Client: What stands out in this site on plastocyanin from Streptomycetaceae is a phenylalanine in a loop near the end of the chain, facing a 90-residue minibinder.

The target is: MNTSRLRPALGLLLLLAATACSSGSGGGSASSTPTPAVSSSAAVSPSAASPSPSAVSSSASPSAAVSSPAAAVQVTIKEFTFGPDKFTVSPGAKVTVVNEDSTAHTLTATGKGGFDSGTIGGGKTATFTAPTAPGSYPFICSLHQFMKGTLTVA

The starting binder is: QNMSDKNMRAWPEEELFYIVRYFIKKILREDYGIPISNDIADLLVYEFMEYLREKLGVGSFREAAHKISWNEFVRYIEEFTREVVREALQ

Modelled complex:
């Protein structure tokens, strides 16, 4: 029927892109495993020298650092895609959702689990708490319901 | 019909552009094993926009997208992408 409404160059362009992805040449081992040196100088900022007697007590000392270096679970939304769109968390884990799109998104459970990030504006971040019962919990973006994923609690 | 139909009618054309790009890249990767860059995908989105306008006999992509359901919109993307692959393999 209609076969030539598409420009022939688009078909060729797709073929060239696929070839470039699969026929990369040369993989020298010249690039050894060195990671760039990570070093940070500690900048010490000593004193709170705010002489102003504000209504705030001097207990603005915030945080006895809690000793828990829990691995944060992070999901990034980019190009209408959850990355990762399938992931496993511990019961009750905190999940951080970073929206790198300019449009708003959500991460919202469908059915059981009841989790919802709420609306995450473009460039914003939200958190939610994963369910405690083990199992698989499908989710979507409620604004773009074709965006789907699965959270597994194990 | 459902919330996707209502959302599609509310989306600006720029958002529809990126949604079409998402589906083209997904279909090529998952159904044909052909991952593509966003630069290539953008070209295909522009061709899809013209394809849909001609298919529906309307003057703009926004008008075309508003005449159909979400399921029809996705089917047109699938049909278009299949034709692109067919042309590429001739």

Consultant: That is target Phe146. At the start, binder Ile19, Tyr22, Phe23 and Trp70 gather around it. The binder's second helix also covers target Phe80, while its third reaches the target's N-terminal region. All the structures and changes in binding we discuss come from computation, and none from measurement.

Client: The first candidate carries Ser4Met, in the binder's first helix. How does it fare?

Consultant: It is expected to be a much stronger binder, and becomes the incumbent, the best design so far and the basis for the next mutation. Serine only grazes target Gln145, whereas methionine lies against both Gln145 and Phe146. Its longer, nonpolar side chain probably buries surface that serine cannot reach.

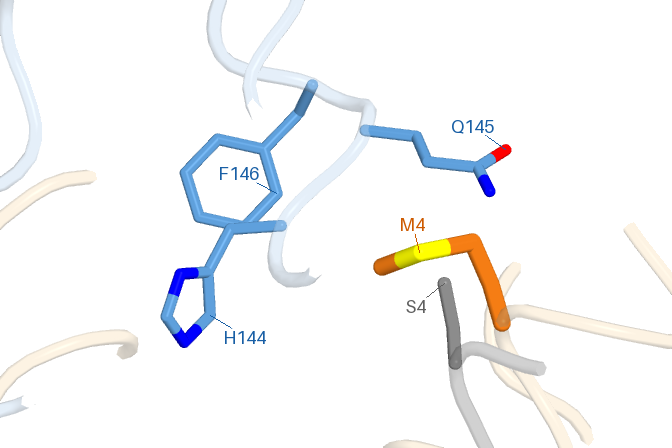
Ser4Met is shown with the old side chain in gray, the new one in orange, and target His144, Gln145 and Phe146 in blue. Here and below, any dashes link polar atoms that lie close in one sampled model; the text goes by what most predictions agree on, which may be fewer bonds.

Client: What about Tyr18Leu, in the second helix?

Consultant: The modelled interface improves, so Leu18 joins Met4 in the incumbent. Both tyrosine and leucine rest on target Phe80, and the binder shifts its seating. A compact aliphatic group may fit that ring more comfortably, though the contacts alone don't establish why.

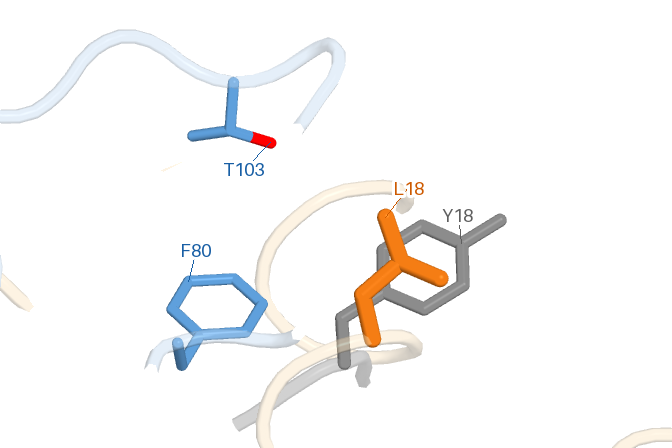
Tyr18Leu is shown beside target Phe80 and Thr103.

Client: And Tyr51Gln, in the third helix?

Consultant: Predicted binding is about the same, and the incumbent stays. Tyrosine brushes target Arg7, while glutamine meets target Met1. Elsewhere, binder Trp11 gains a hydrogen bond to the backbone of target Leu143, and binder Glu15 settles against target His144, without any clear net benefit.

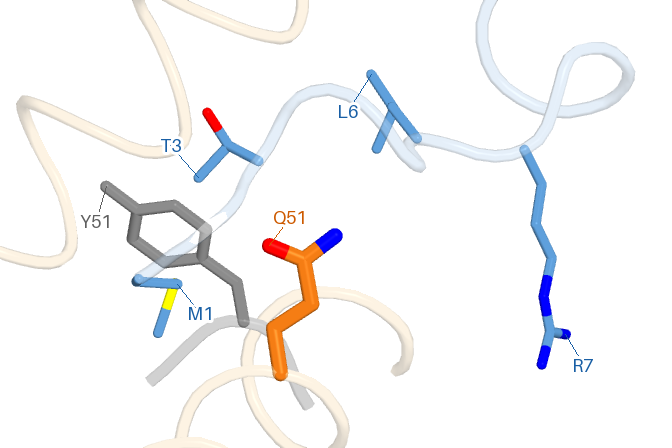
Tyr51Gln appears with target Met1, Thr3, Leu6 and Arg7.

Client: What does Ile19Leu do in the second helix?

Consultant: It is predicted to diminish binding sharply, so Ile19 stays. Either isomer touches target Phe80 and Phe146, and binder Met4 even gains contact with target His144, so the contacts don't explain the loss. Perhaps isoleucine, which branches closer to the backbone, better matches the space by the rings.

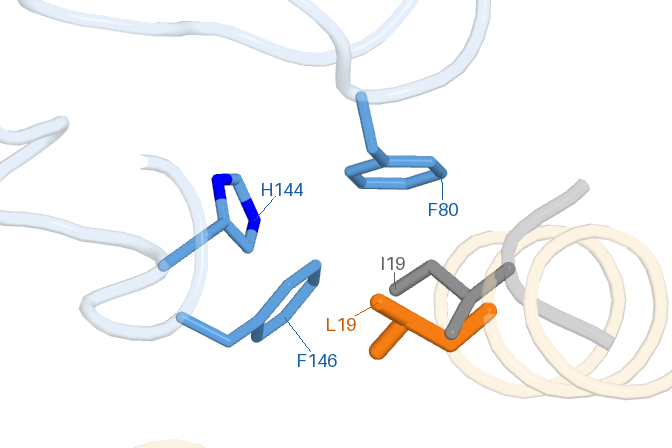
Ile19Leu is shown with target Phe80, His144 and Phe146.

Client: How about Trp11Met, in the loop between the first two helices?

Consultant: This mutation is predicted to boost binding and is carried forward. Tryptophan leans on target His144, while methionine only skims Leu143 and His144. However, binder Met4 now reaches His144, and binder Asn7 adds a hydrogen bond to the backbone of target Ser142, although binder Ala88 leaves target Gly11. Removing the bulky ring may let the first helix settle against the target loop.

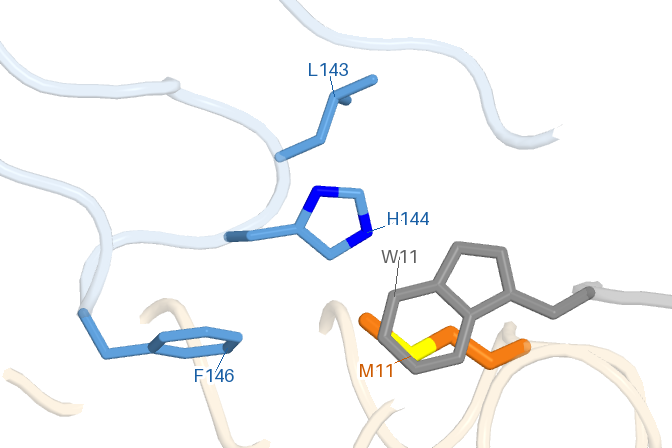
Trp11Met appears beside target Leu143, His144 and Phe146.

Client: With Met4, Met11 and Leu18 in place, what comes of Ile19Tyr?

Consultant: That candidate is expected to be a far weaker binder and is set aside. Isoleucine sits against target Phe80 and Phe146, but the tyrosine variant cannot be placed reliably on the target. A large ring with a hydroxyl may simply not fit there.

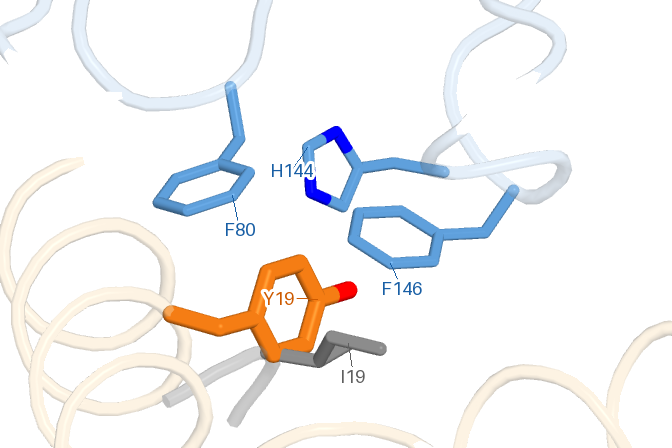
Ile19Tyr is shown with target Phe80, His144 and Phe146.

Client: What happens with Met11Ser, back in the loop?

Consultant: The modelled interface deteriorates greatly, and Met11 is kept. Serine loses methionine's light touch on target Leu143 and His144, and the binder moves. Binder Met3 and Met4 come away from target Gln145, and Met4 from His144 too, while the binder's own Phe80 meets target Leu6. Despite its faint contacts, Met11 may help hold the first helix in position.

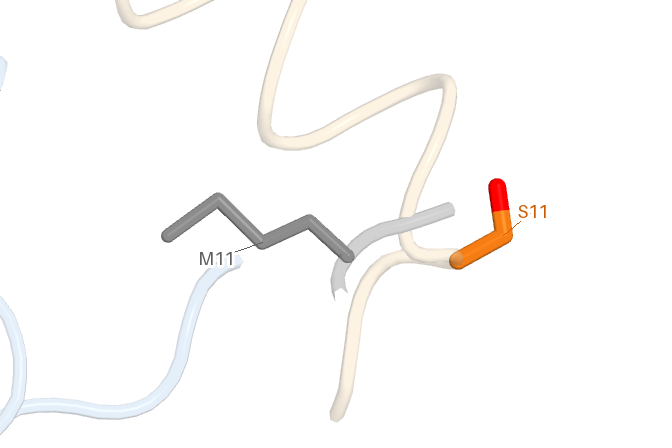
Met11Ser is shown with the old binder laid onto the new pose and no target residue close enough to draw.

Client: And Met4Ser, restoring the starting residue?

Consultant: It is predicted to diminish binding, so the incumbent keeps Met4. Methionine spans target His144, Gln145 and Phe146, whereas serine hardly reaches Gln145. Binder Ile34, Ile40 and Ala88 pick up target Leu14, Ala17 and Gly11 respectively, apparently without making up the loss. This agrees with the first candidate.

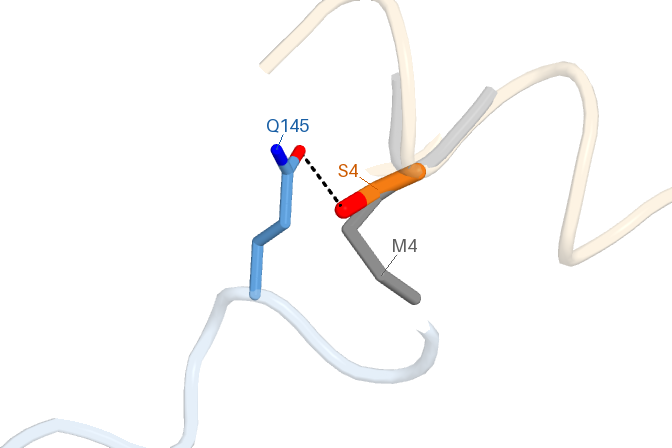
Met4Ser appears near target Gln145, with the old binder laid onto the new pose.

Client: How does Leu44Ile fare in the third helix?

Consultant: The modelled interface holds about level, and Leu44 remains. Both side chains lie on target Leu10. Binder Ala88 gains target Gly11 as binder Ile40 loses target Leu13. This spot seems less particular about branching than binder position 19.

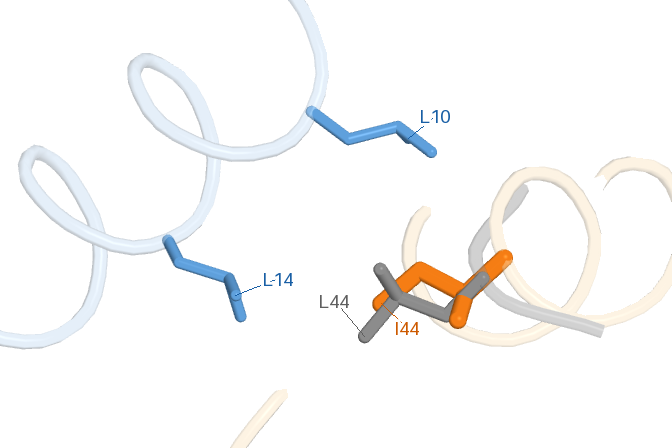
Leu44Ile is shown beside target Leu10 and Leu14.

Client: Glu50Arg reverses a charge on that helix. What follows?

Consultant: Little change in binding is predicted, so it isn't adopted. Glutamate has no lasting contact with the target, and arginine just grazes target Leu6. The position is probably too peripheral for either charge to matter much.

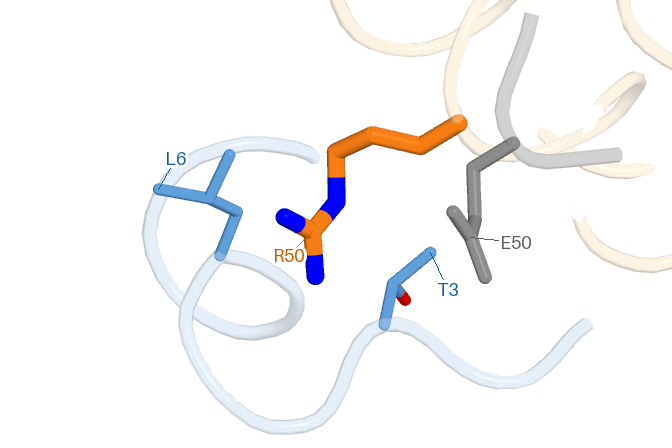
Glu50Arg appears with target Thr3 and Leu6.

Client: What does Ile19Leu do now that the incumbent has Met11?

Consultant: The candidate is again expected to be a weaker binder, though by less than before, and Ile19 stays. This time leucine keeps target Phe146 but loses target Phe80. That supports the idea that shape matters here, since size and hydrophobicity hardly change.

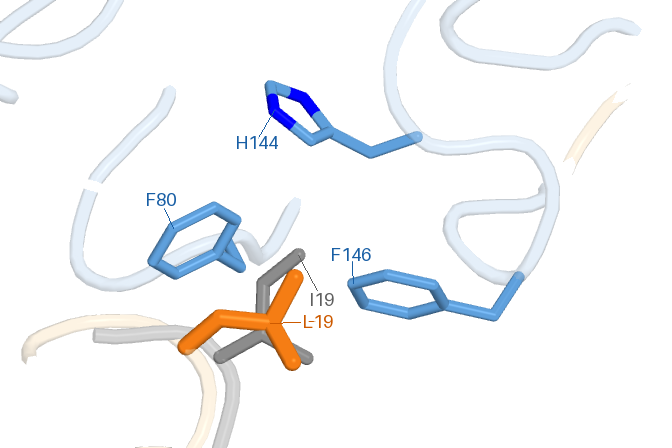
Ile19Leu is drawn among target Phe80, His144 and Phe146.

Client: And Ile19Lys at the same position?

Consultant: Binding is predicted to diminish severely, and the incumbent stands. No dependable arrangement of the complex emerges, so lysine's contacts are unknown. Putting a charge where isoleucine meets target Phe80 and Phe146 would probably carry a heavy cost in lost hydration.

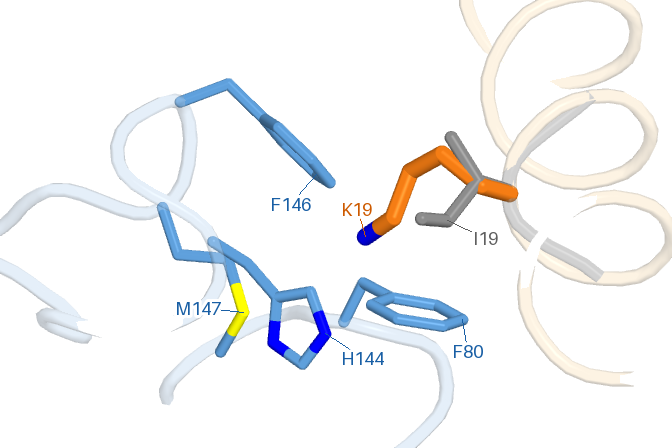
Ile19Lys is laid onto the earlier design's pose, beside target Phe80, His144, Phe146 and Met147.

Client: What about Glu47Lys, in the third helix?

Consultant: It is expected to bind about as well as the incumbent, which keeps Glu47. Glutamate touches target Arg7 and Leu10 and forms a salt bridge with the arginine; lysine retains only Leu10. The binder shifts, parting its Ile40 from target Leu13 and its Leu44 from Leu10. Those contacts, salt bridge included, seem to contribute little overall.

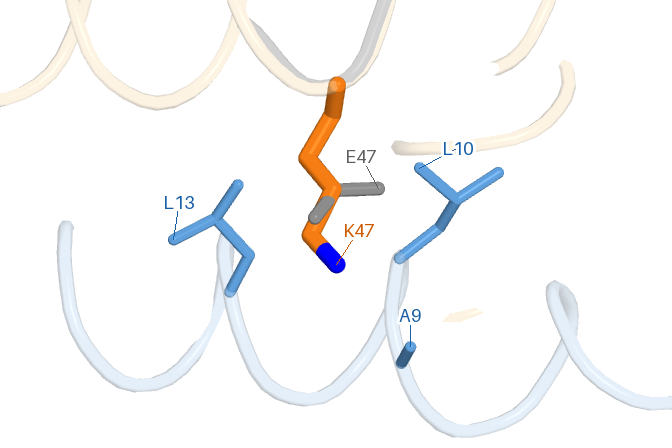
Glu47Lys appears with target Ala9, Leu10 and Leu13, the old binder laid onto the new pose.

Client: What is the effect of Asn2Ser, at the start of the first helix?

Consultant: Predicted binding is essentially unchanged, and Asn2 stays. The binder sits differently, but neither small polar residue keeps hold of the target, which plausibly explains the tolerance.

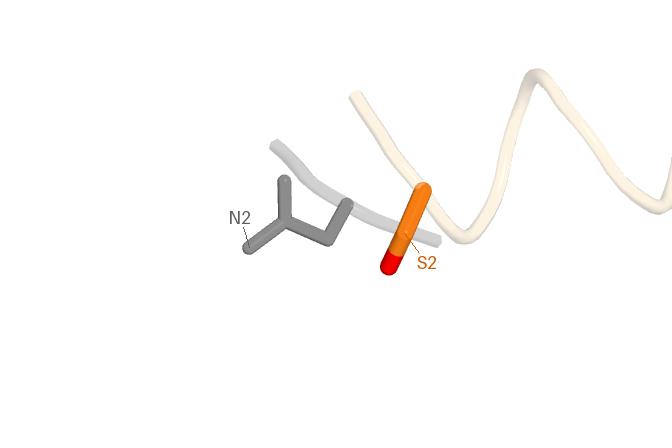
Asn2Ser is shown with no target residue near enough to draw.

Client: How does the candidate with Leu43Arg, in the third helix, compare?

Consultant: The modelled interface comes out roughly even, leaving the incumbent in place. Leucine skims target Leu10 and Leu13, while arginine lies on target Leu12 in a shifted complex. Binder Ile36 and Ile40 gain target Leu16, and binder Phe80 gains target Leu6. In exchange, Ile40 leaves Leu13, binder Leu44 leaves Leu10, and binder Glu47 loses its salt bridge to target Arg7. The target's leucine-rich helix may offer alternative surfaces of similar worth.

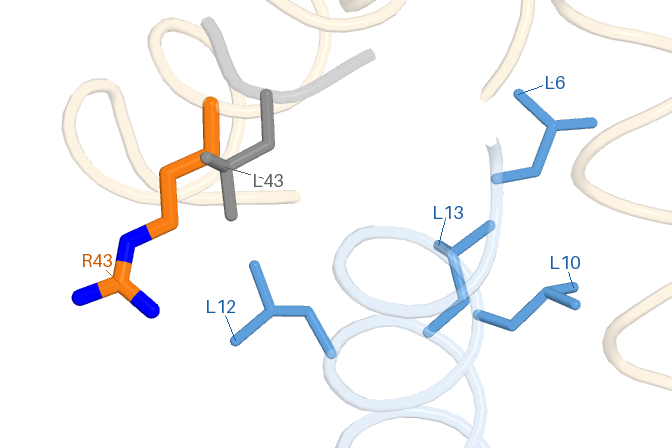
Leu43Arg is shown with target Leu6, Leu10, Leu12 and Leu13.

Client: What comes of Tyr22Val, in the second helix?

Consultant: The modelled interface deteriorates, so Tyr22 is retained. Tyrosine contacts target Phe80 and Phe146, whereas valine meets only target Glu79. Binder Ile34 and Ala88 gain target Leu14 and Gly11 respectively, but that seems poor compensation. Valine is probably too short to replace a ring in this aromatic cluster.

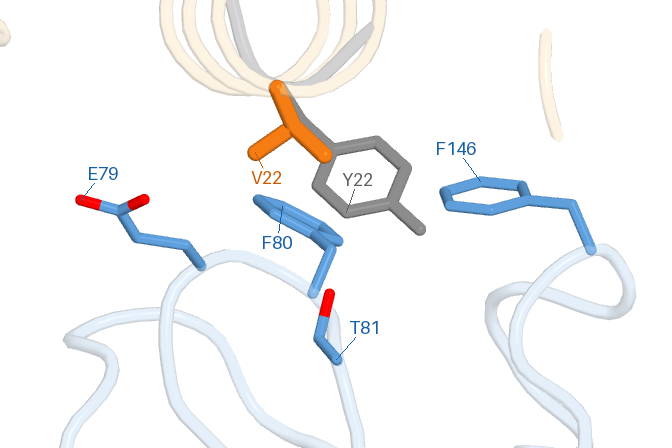
Tyr22Val appears beside target Glu79, Phe80, Thr81 and Phe146.

Client: And Lys6Glu, in the first helix?

Consultant: No real difference in binding is expected, and the mutation is left out. Neither side chain engages the target consistently, so the reversed charge presumably faces solvent.

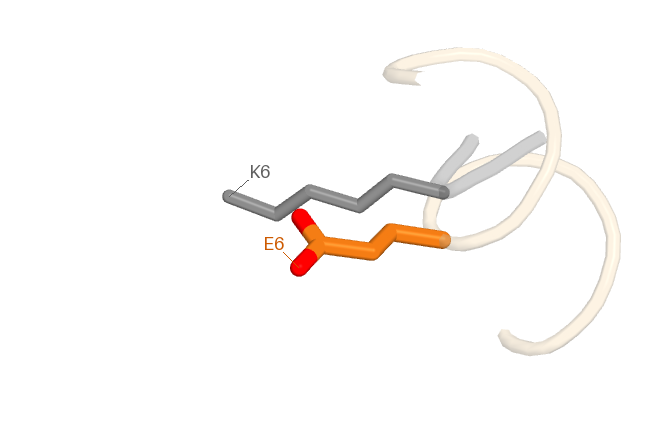
Lys6Glu is shown with no target residue within drawing distance.

Client: How does Phe23Asn fare in the second helix?

Consultant: It is expected to make a much weaker binder, so Phe23 stays. Phenylalanine rests against target Phe146, while the asparagine variant has no trustworthy placement. A small polar amide likely cannot replace that ring-to-ring contact, and it may also destabilize the helix.

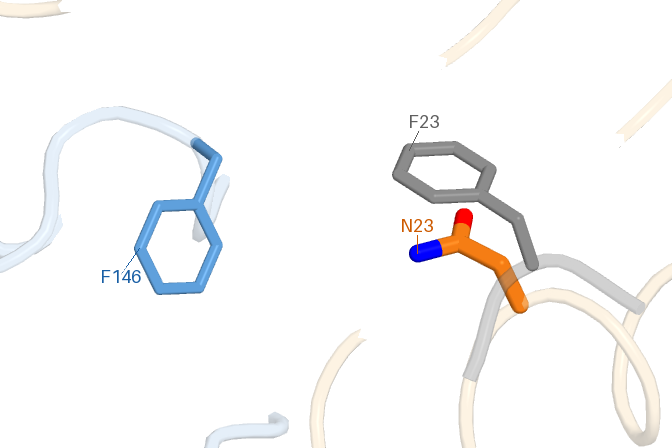
Phe23Asn is shown next to target Phe146.

Client: Which candidate is best overall?

Consultant: The incumbent with Ser4Met, Trp11Met and Tyr18Leu. It is expected to be a far stronger binder than the start, and its interface is modelled with confidence.

Its sequence is: QNMMDKNMRAMPEEELFLIVRYFIKKILREDYGIPISNDIADLLVYEFMEYLREKLGVGSFREAAHKISWNEFVRYIEEFTREVVREALQ

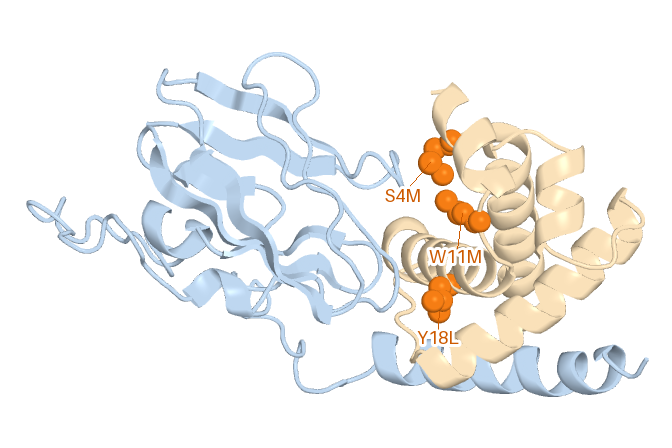
The whole final complex is shown with the target in pale blue, the binder in pale orange, and the side chains changed by Ser4Met, Trp11Met and Tyr18Leu as orange spheres.

Client: So what does this target want from a binder?

Consultant: The predictions favor closely fitted hydrophobic cover for target Phe146 and Phe80. On the binder, that means isoleucine at 19, aromatic rings at 22 and 23, and leucine over tyrosine at 18. They also favor methionine at 4, long enough to lie along target His144 to Phe146, and methionine at 11 over either bulky tryptophan or small serine.

Around that core, binder Trp70 touches target Phe146, binder Asn7 hydrogen-bonds to the backbone of target Ser142 and Leu143, binder Glu15 bonds to target His144, and binder Lys25 and Asn38 engage target Glu79. No mutation tests these, so their individual worth is unknown. The substitutions at binder positions 2, 6, 43, 44, 47, 50 and 51 make little predicted difference, even when contacts with the target's helix rearrange.

What the predictions disfavor is serine at binder position 4 or 11, loss of the ring at 22 or 23, and extra bulk, a positive charge or even different branching at 19.